# Substitutions in a minibinder against TerB

The starting design is an 81-residue, three-helix minibinder set against the tellurite resistance protein TerB. Nothing here has been tested at the bench: structures and effects on binding are all computed.

Target sequence: MFGMFKKKARKAVAEVKKMENRDAVEATVWGAYAIAYADGTCDAKEIAVLEKTISALPAFSPFAGEVAQMSSNIRARYEASPRSANAQAYRELSDVAGTSDAVDVLCLCLDIADQDGIGEEEEVTLKKIAQSLQLSLDQYL

Starting design: SPIYRAWLERQIDLHEFRIEQLSRKLAGEPPEPLDPSMPRLQRALDAPDSELREAIAQYKRKLDEAKRKLRALEEEERRRQ

Folding the sequences together gives this model.
């Protein structure tokens, strides 16, 4: 049963459209870190899992050579100040609003968030992400 | 969007799995070991029966909504042919 569940999830990820806009990929990485810090902190084990997840997303494969550096830079911002980093994350997301990538960015953030269900703090953060993208989270949940 | 479709399909699979595990626990069957990445589901499995039933009902609503959205997406795609 676990094997079938994991196999099915892996299959769905493999069919995902590849992103072609570096700024949209970077905005998704900012959103992923905002979600990881939704309760205010994120330990090193959780960060390692997040970075493995990001590096393995098929949608990011056109930028696979850059994604590790994006993650490293954004991680450093969060380690310095989660509050300041969150403000930057929402600014980066707002720069994607109104573009053809906005829905894809939101959906990737949802996919990253919902590994074990979306918690209350993560839902608040996802609403802020959707608002920055000028989208309604309710239309996608 | 192909990304949105994939997310909906994954949501359907996840909700079906969650409903199955909670329903098995409610029926008195031994829980299967969960992936360590699922601490929220593990905590839900340890809850009293009334909370199990409520969780099942909630996931059934989410499952129905995800299925409805996928059907709407498929219908939209047919109209564009």
């Amino acid at each position: 049963m676990f094997g079938m569940f994991k196999k099915k999830a892996r299959k769905a990820v493999a069919e995902v459209k590849k992103m072609e806009n570096r700024d949209a990929v970077e905005a998704t990485v900012w959103g992923a870190y905002a979600i990881a810090y939704a309760d205010g902190t994120c330990d090193a084990k959780e960060i390692a899992v997040l970075e493995k997840t990001i590096s393995a997303l098929p949608a990011f494969s056109p930028f696979a050579g850059e994604v590790a550096q994006m993650s490293s830079n954004i991680r450093a911002r969060y380690e310095a100040s989660p509050r300041s980093a969150n403000a930057q994350a929402y600014r980066e997301l707002s720069d994607v609003a109104g573009t053809s990538d906005a829905v894809d960015v939101l959906c990737l953030c949802l996919d990253i968030a919902d590994q074990d269900g979306i918690g209350e703090e993560e839902e608040v953060t996802l609403k802020k992400i959707a608002q920055s993208l000028q989208l309604s989270l309710d239309q996608y949940l | 969007s192909p990304i949105y479709r994939a997310w909906l399909e994954r949501q359907i699979d996840l909700h079906e799995f969650r409903i199955e595990q909670l329903s098995r626990k409610l029926a008195g069957e031994p829980p299967e070991p969960l992936d360590p990445s699922m601490p929220r589901l593990q905590r839900a499995l340890d809850a009293p029966d009334s909370e199990l039933r409520e969780a099942i009902a909630q996931y059934k609503r989410k499952l129905d909504e995800a299925k409805r959205k996928l059907r709407a997406l498929e219908e939209e795609e047919r109209r564009r042919q």

Helix 1 supplies most of the interface. Its Ile3, Tyr4 and Trp7 cover a largely nonpolar patch that includes target Val16, Cys107, Leu110 and Tyr140, while its Arg10 and Arg18 form salt bridges with target Asp111 and Asp114. On helix 2, Arg40 and Leu41 meet the target's Asp116 loop. On helix 3, Lys69 reaches the target's C-terminal backbone.

Each step modifies the parent sequence, the best design so far. Substituted residues always belong to the binder.

## Step 1: Asp35 to Ser

Asp35, in a loop, grazes target Phe2 and Lys6. Predicted binding is essentially unchanged, so Asp35 stays. The binder shifts and serine finds no lasting partner, suggesting that this position contributes little.

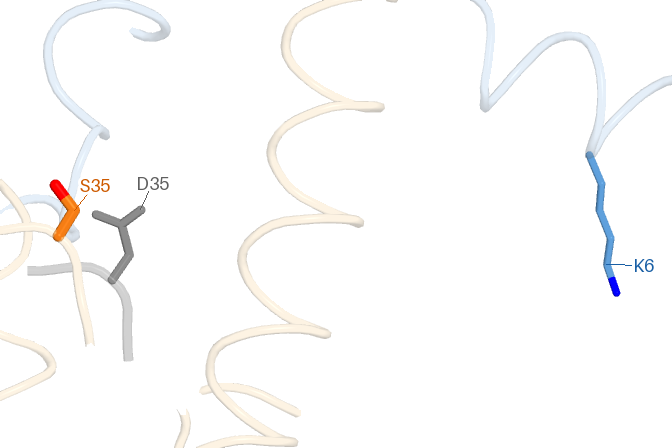
Asp35 to Ser near target Lys6, with the old side chain gray, the new one orange and target residues blue. Dashes in these pictures mark polar contacts in a single prediction; the text goes by what most predictions agree on, which may be fewer bonds.

## Step 2: Trp7 to Tyr

Trp7 lies against target Leu110, Asp111, Tyr140 and Leu141. The substitution is predicted to strengthen binding and enters the parent sequence.

Tyrosine keeps the contacts with target Leu110 and Asp111, and the binder resettles, bringing its Gln11 against target Asp114. The smaller aromatic ring may let helix 1 sit more comfortably.

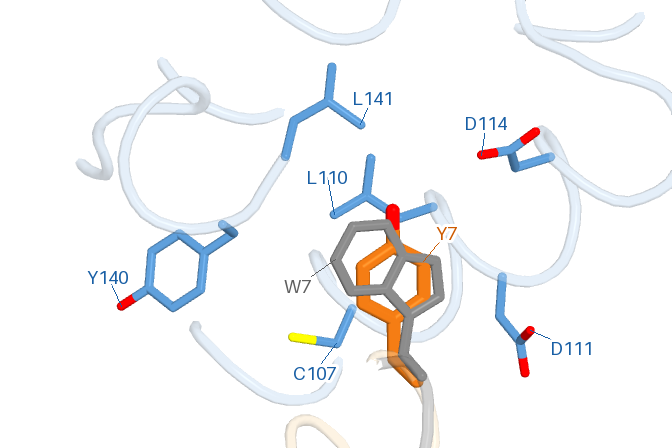
Trp7 to Tyr among target Leu110, Asp111, Asp114 and Tyr140.

## Step 3: Pro2 to Asn, Leu14 to Gln, Lys69 to Arg

On helix 1, Pro2 rests on target Lys17, and Leu14 skims target Asp114 and Gln115. Lys69 hydrogen-bonds to the backbone of target Leu141. The trio comes out ahead in the prediction and is kept.

Each new residue hydrogen-bonds to target backbone: Asn2 at Glu15, Gln14 at Asp114, and Arg69 at Asp138 and Tyr140. Binder Tyr7 also gains a bond to the backbone of target Tyr140. This added polar pairing plausibly helps, though no single substitution can take the credit.

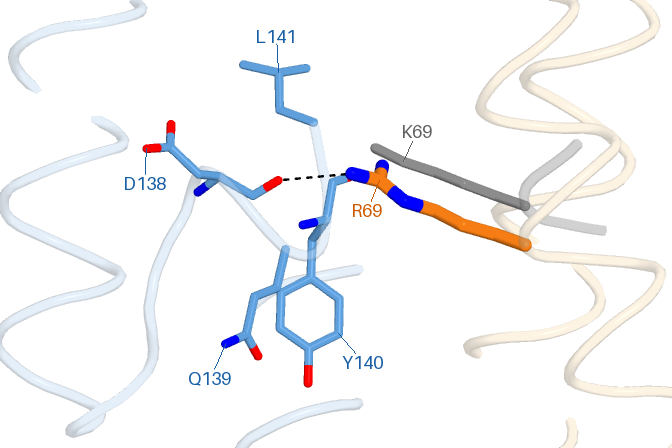
Lys69 to Arg beside target Asp138, Gln139, Tyr140 and Leu141.

## Step 4: Arg40 to Gln

Arg40 holds target Asp116, hydrogen-bonds to the backbone of target Gly117 and forms a salt bridge with target Glu122. The result is a predicted loss, and arginine stays.

Glutamine retains the Asp116 contacts but gives up the others. It probably lacks the reach and positive charge that this acidic site favors.

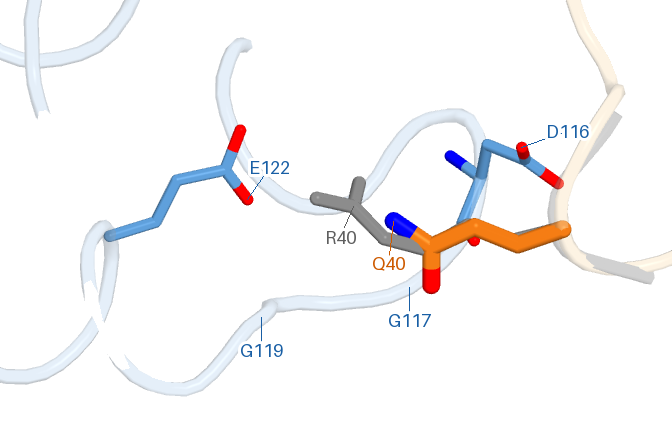
Arg40 to Gln beside target Asp116, Gly117 and Glu122.

## Step 5: Leu41 to Val

Leu41 hydrogen-bonds through its backbone to target Asp116. Valine is expected neither to help nor to hurt, and is not adopted.

The bond survives, as it needs no particular side chain. In a shifted pose, Val41 leans on target Asp116 while binder Met38 leaves it, perhaps an even trade.

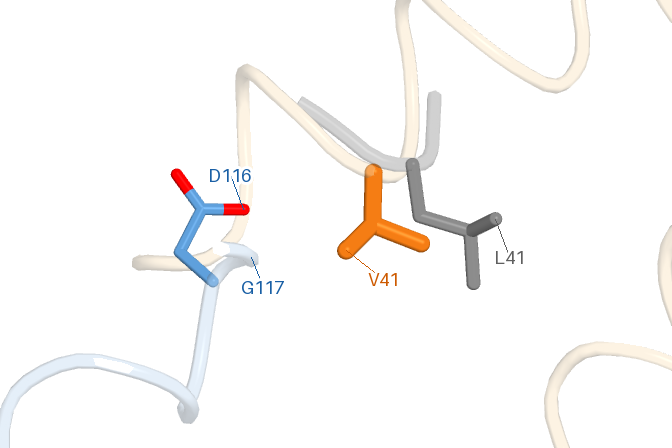
Leu41 to Val near target Asp116 and Gly117.

## Step 6: Arg10 to Tyr, Gln14 to Ala, Lys62 to Arg

Arg10 pairs with target Asp111, Gln14 bonds to the backbone of target Asp114, and Lys62 on helix 3 has no stable partner. Together the substitutions give a predicted gain and are carried forward.

Tyr10 now lies against target Asp114 and supplies the backbone bond that Ala14 gives up. Arg62 forms a salt bridge with target Glu123 and touches target Leu141. These additions seem to outweigh the lost bridge, but their separate shares are unknown.

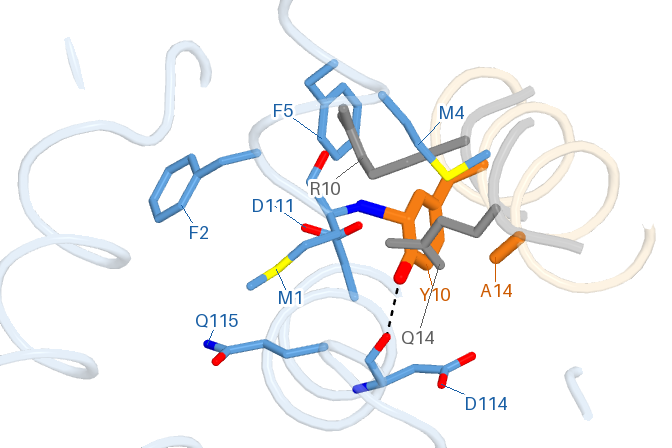
Arg10 to Tyr and Gln14 to Ala near target Phe5, Asp111 and Asp114.

## Step 7: Ala6 to Val, Tyr7 to Leu, Gln11 to Asn

Along helix 1, Ala6 brushes target Val16, and Gln11 brushes target Tyr140 and Leu141. Tyr7 covers target Cys107, Leu110 and Asp111 and bonds to the Tyr140 backbone. The set is predicted to weaken binding sharply and is dropped.

The binder can no longer be placed reliably. Losing the ring and hydroxyl of Tyr7, the most engaged of the three, is a likely cause.

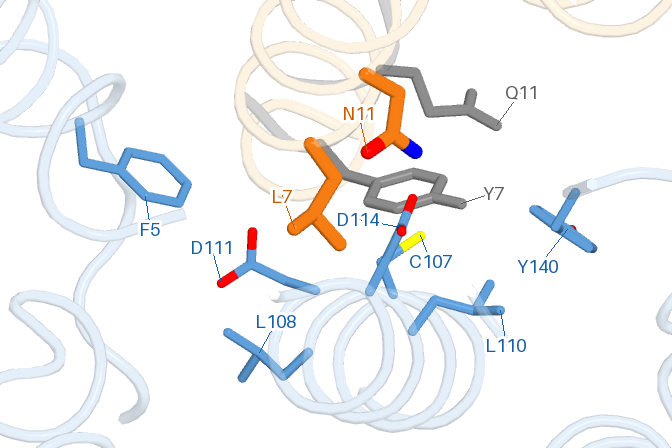
Tyr7 to Leu and Gln11 to Asn, overlaid on the parent pose near target Cys107, Leu110 and Asp114.

## Step 8: Asn2 to Pro, Asp13 to Leu, Arg62 to Glu

Asn2 bonds to the backbone of target Glu15. Asp13 on helix 1 pairs with target Lys8, and Arg62 with target Glu123. This variant comes out behind in the prediction and is set aside.

Those polar links vanish, although Leu13 finds target Phe5 and Ala9. The new nonpolar contact apparently cannot compensate, and Glu62 may be repelled by target Glu123.

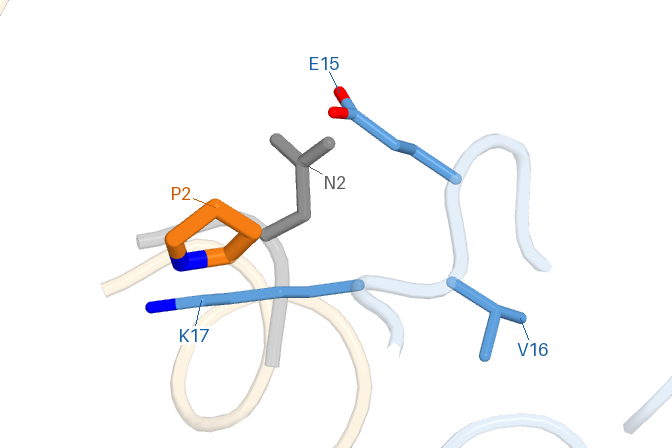
Asn2 to Pro beside target Glu15, Val16 and Lys17.

## Step 9: Pro39 to Ala, Arg40 to Leu, Arg69 to His

Pro39 on helix 2 lightly meets target Asp116, Arg40 spans that loop and target Glu122, and Arg69 bonds to the target's C-terminal backbone. A large predicted loss leaves the parent sequence as it is.

No dependable arrangement emerges. Removing long, positive side chains from separate acidic sites could explain this, though the proline may matter too.

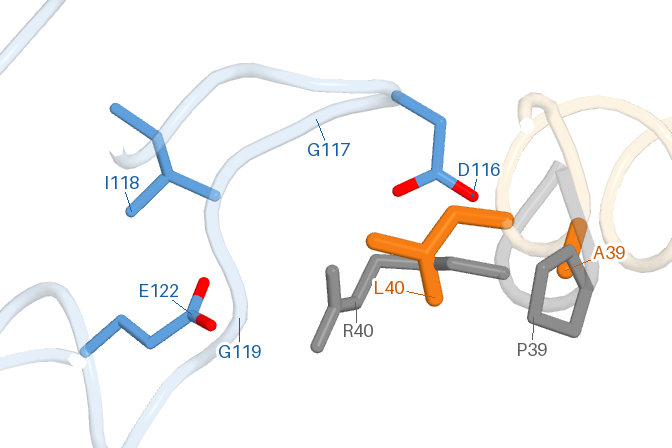
Arg40 to Leu and Pro39 to Ala near target Asp116, Gly117 and Glu122.

## Step 10: Tyr4 to Phe

Tyr4 nestles against target Cys107 and Tyr140. Removing its hydroxyl is expected to hurt binding, so the parent sequence stands. Phenylalanine touches the same residues, and the contacts do not explain the loss.

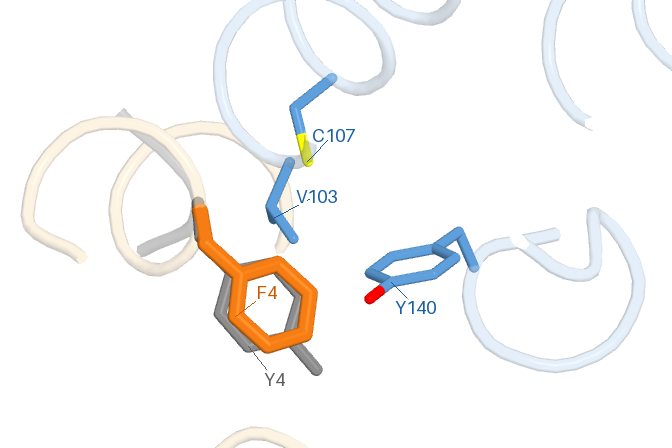
Tyr4 to Phe beside target Val103, Cys107 and Tyr140.

## Step 11: Tyr4 to His, Asp13 to Phe, Ala14 to Phe

Tyr4 sits on target Cys107 and Tyr140, Asp13 pairs with target Lys8, and Ala14 has no consistent contact. The combination falls far behind in the prediction and is discarded.

His4 keeps its neighbors and adds target Val103. Phe13 trades the salt bridge for contact with target Phe5, and Phe14 hardly engages. The lost charge pair and a more polar ring at position 4 may both contribute.

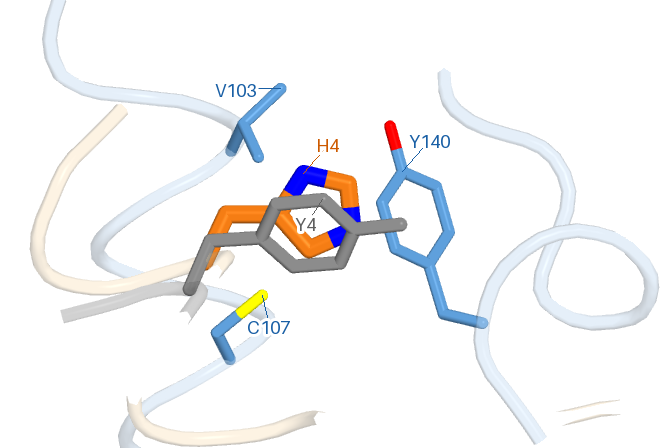
Tyr4 to His beside target Val103, Cys107 and Tyr140.

## Step 12: Tyr4 to Phe, Gln11 to Ser, Arg69 to Lys

All three sit near the target's C-terminus: Tyr4 touches its Tyr140 as well as Cys107, Gln11 skims its Tyr140 and Leu141, and Arg69 bonds to its backbone at Asp138, Gln139 and Leu141. These substitutions are predicted to strengthen binding and join the parent sequence.

Phe4 keeps the same neighbors, while Lys69 bonds to the target backbone at Asp138 and Leu141. Binder Tyr7 switches its hydrogen bond from target Tyr140 to Asp114, possibly using room left by the smaller Ser11. Since Phe4 alone is unfavorable, the gain presumably depends on one or both companions.

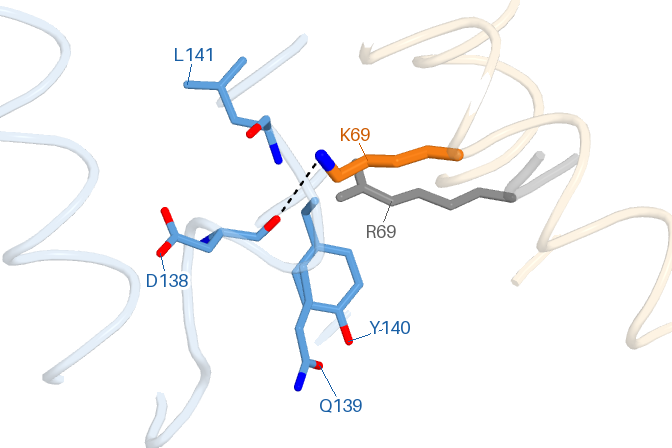
Arg69 to Lys beside target Asp138, Gln139, Tyr140 and Leu141.

## Step 13: Tyr7 to Glu, Phe17 to Ile, Ser37 to Thr

Tyr7 contacts target Leu110, Asp111 and Asp114. Phe17 on helix 1 meets target Phe5, and loop residue Ser37 meets target Val49. The changes are expected to hurt badly and are not kept.

Placement is too uncertain to read contacts. A glutamate facing the target's aspartates suggests repulsion, though its effect is not isolated.

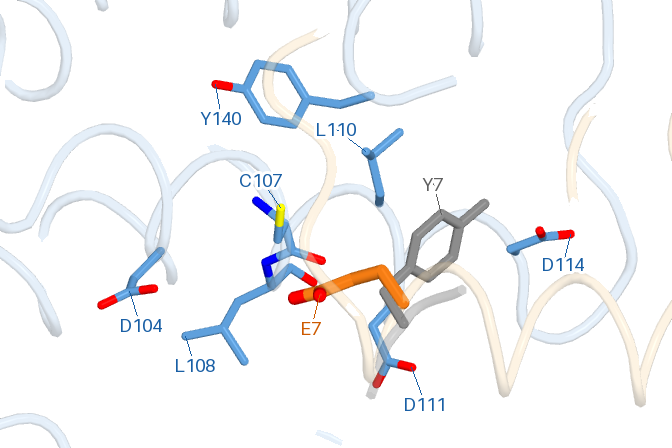
Tyr7 to Glu, overlaid on the parent pose near target Leu110, Asp111 and Asp114.

## Step 14: Tyr7 to Leu, Tyr10 to Lys, Ala14 to Met

Both tyrosines hydrogen-bond to target Asp114. Tyr10 also lies against target Phe2 and Phe5, and Ala14 now touches that Phe5. The predicted loss is severe, and the parent sequence is retained.

The complex has no trustworthy geometry. Removing both rings probably costs nonpolar contact and hydrogen bonding at once.

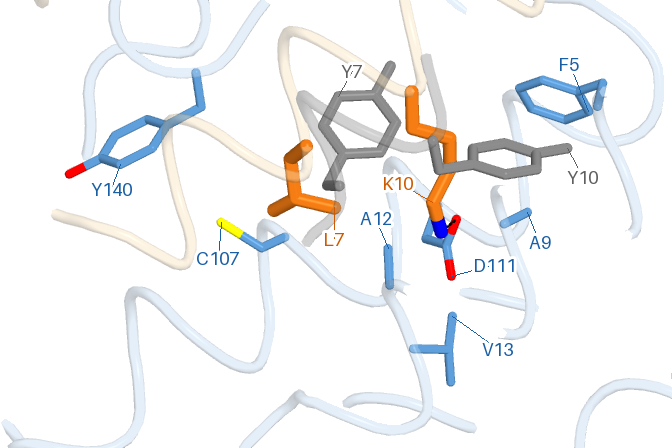
Tyr10 to Lys and Tyr7 to Leu near target Phe5, Cys107 and Asp111.

## Step 15: Arg18 to Trp, Arg40 to Glu, Glu65 to Asp

Arg18 and Arg40 form salt bridges with target Asp114 and Glu122, while Glu65 on helix 3 just reaches target Leu141. Binding is predicted to weaken greatly, so none is adopted.

The binder's position becomes unclear. Removing one positive charge and reversing another likely suits this acidic surface poorly, consistent with step 4.

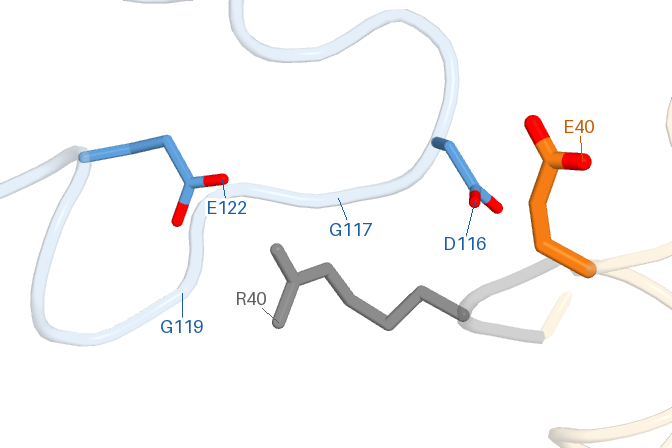
Arg40 to Glu, overlaid on the parent pose near target Asp116 and Glu122.

## Step 16: Ser11 to Asp, Leu41 to His, Lys69 to Ala

Ser11 grazes target Asp114, the Leu41 backbone bonds to target Asp116, and Lys69 holds the target's C-terminal backbone. The variant comes out far behind in the prediction and is dropped.

New contacts cannot be assigned with confidence. Asp11 may repel target Asp114, and alanine cannot replace lysine's side-chain hydrogen bonds.

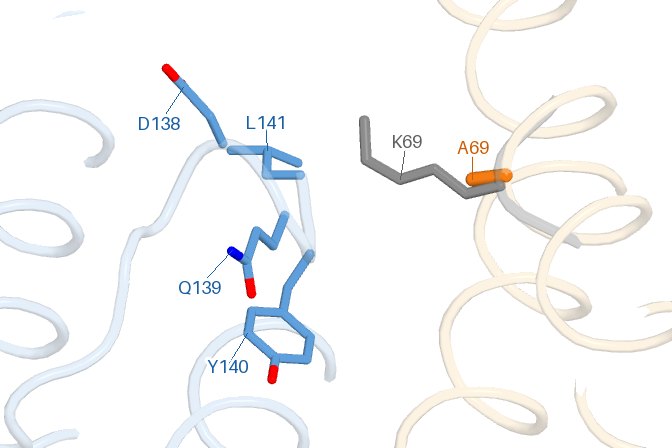
Lys69 to Ala, overlaid on the parent pose near target Asp138 and Leu141.

## The final design

The best design comes from step 12: SNIFRAYLEYSIDAHEFRIEQLSRKLAGEPPEPLDPSMPRLQRALDAPDSELREAIAQYKRRLDEAKRKLRALEEEERRRQ

It differs from the start by Pro2 to Asn, Tyr4 to Phe, Trp7 to Tyr, Arg10 to Tyr, Gln11 to Ser, Leu14 to Ala and Lys62 to Arg. It comes out far ahead of the start in the prediction, with a confidently modelled interface.

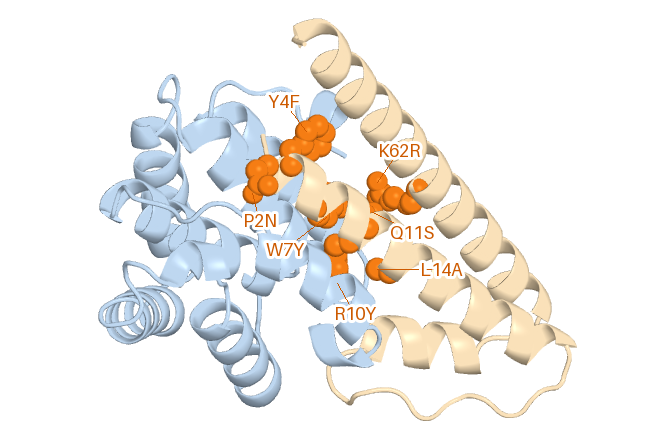
The final complex, with the target pale blue, the binder pale orange and side chains that differ from the start as orange spheres.

## What TerB wants from a binder

The predictions favor a helix with nonpolar Ile3 and an aromatic residue 4 near target Cys107, Phe17 against target Phe5, and tyrosines at 7 and 10 that combine ring contact with hydrogen bonds to target Asp114. Small residues at binder positions 11 and 14 accompany them, and Asn2 bonds to target backbone.

Around this core, they favor complementary charges: binder Arg18, Arg40 and Arg62 facing target Asp114, Glu122 and Glu123, binder Asp13 near target Lys8, and lysine or arginine at 69 for the target's C-terminus.

They disfavor removing the central rings, shortening the basic side chains, or placing acids against the acidic surface. Tyr7 and Arg40 have direct support from single substitutions; most other preferences are inferred from contacts and grouped changes.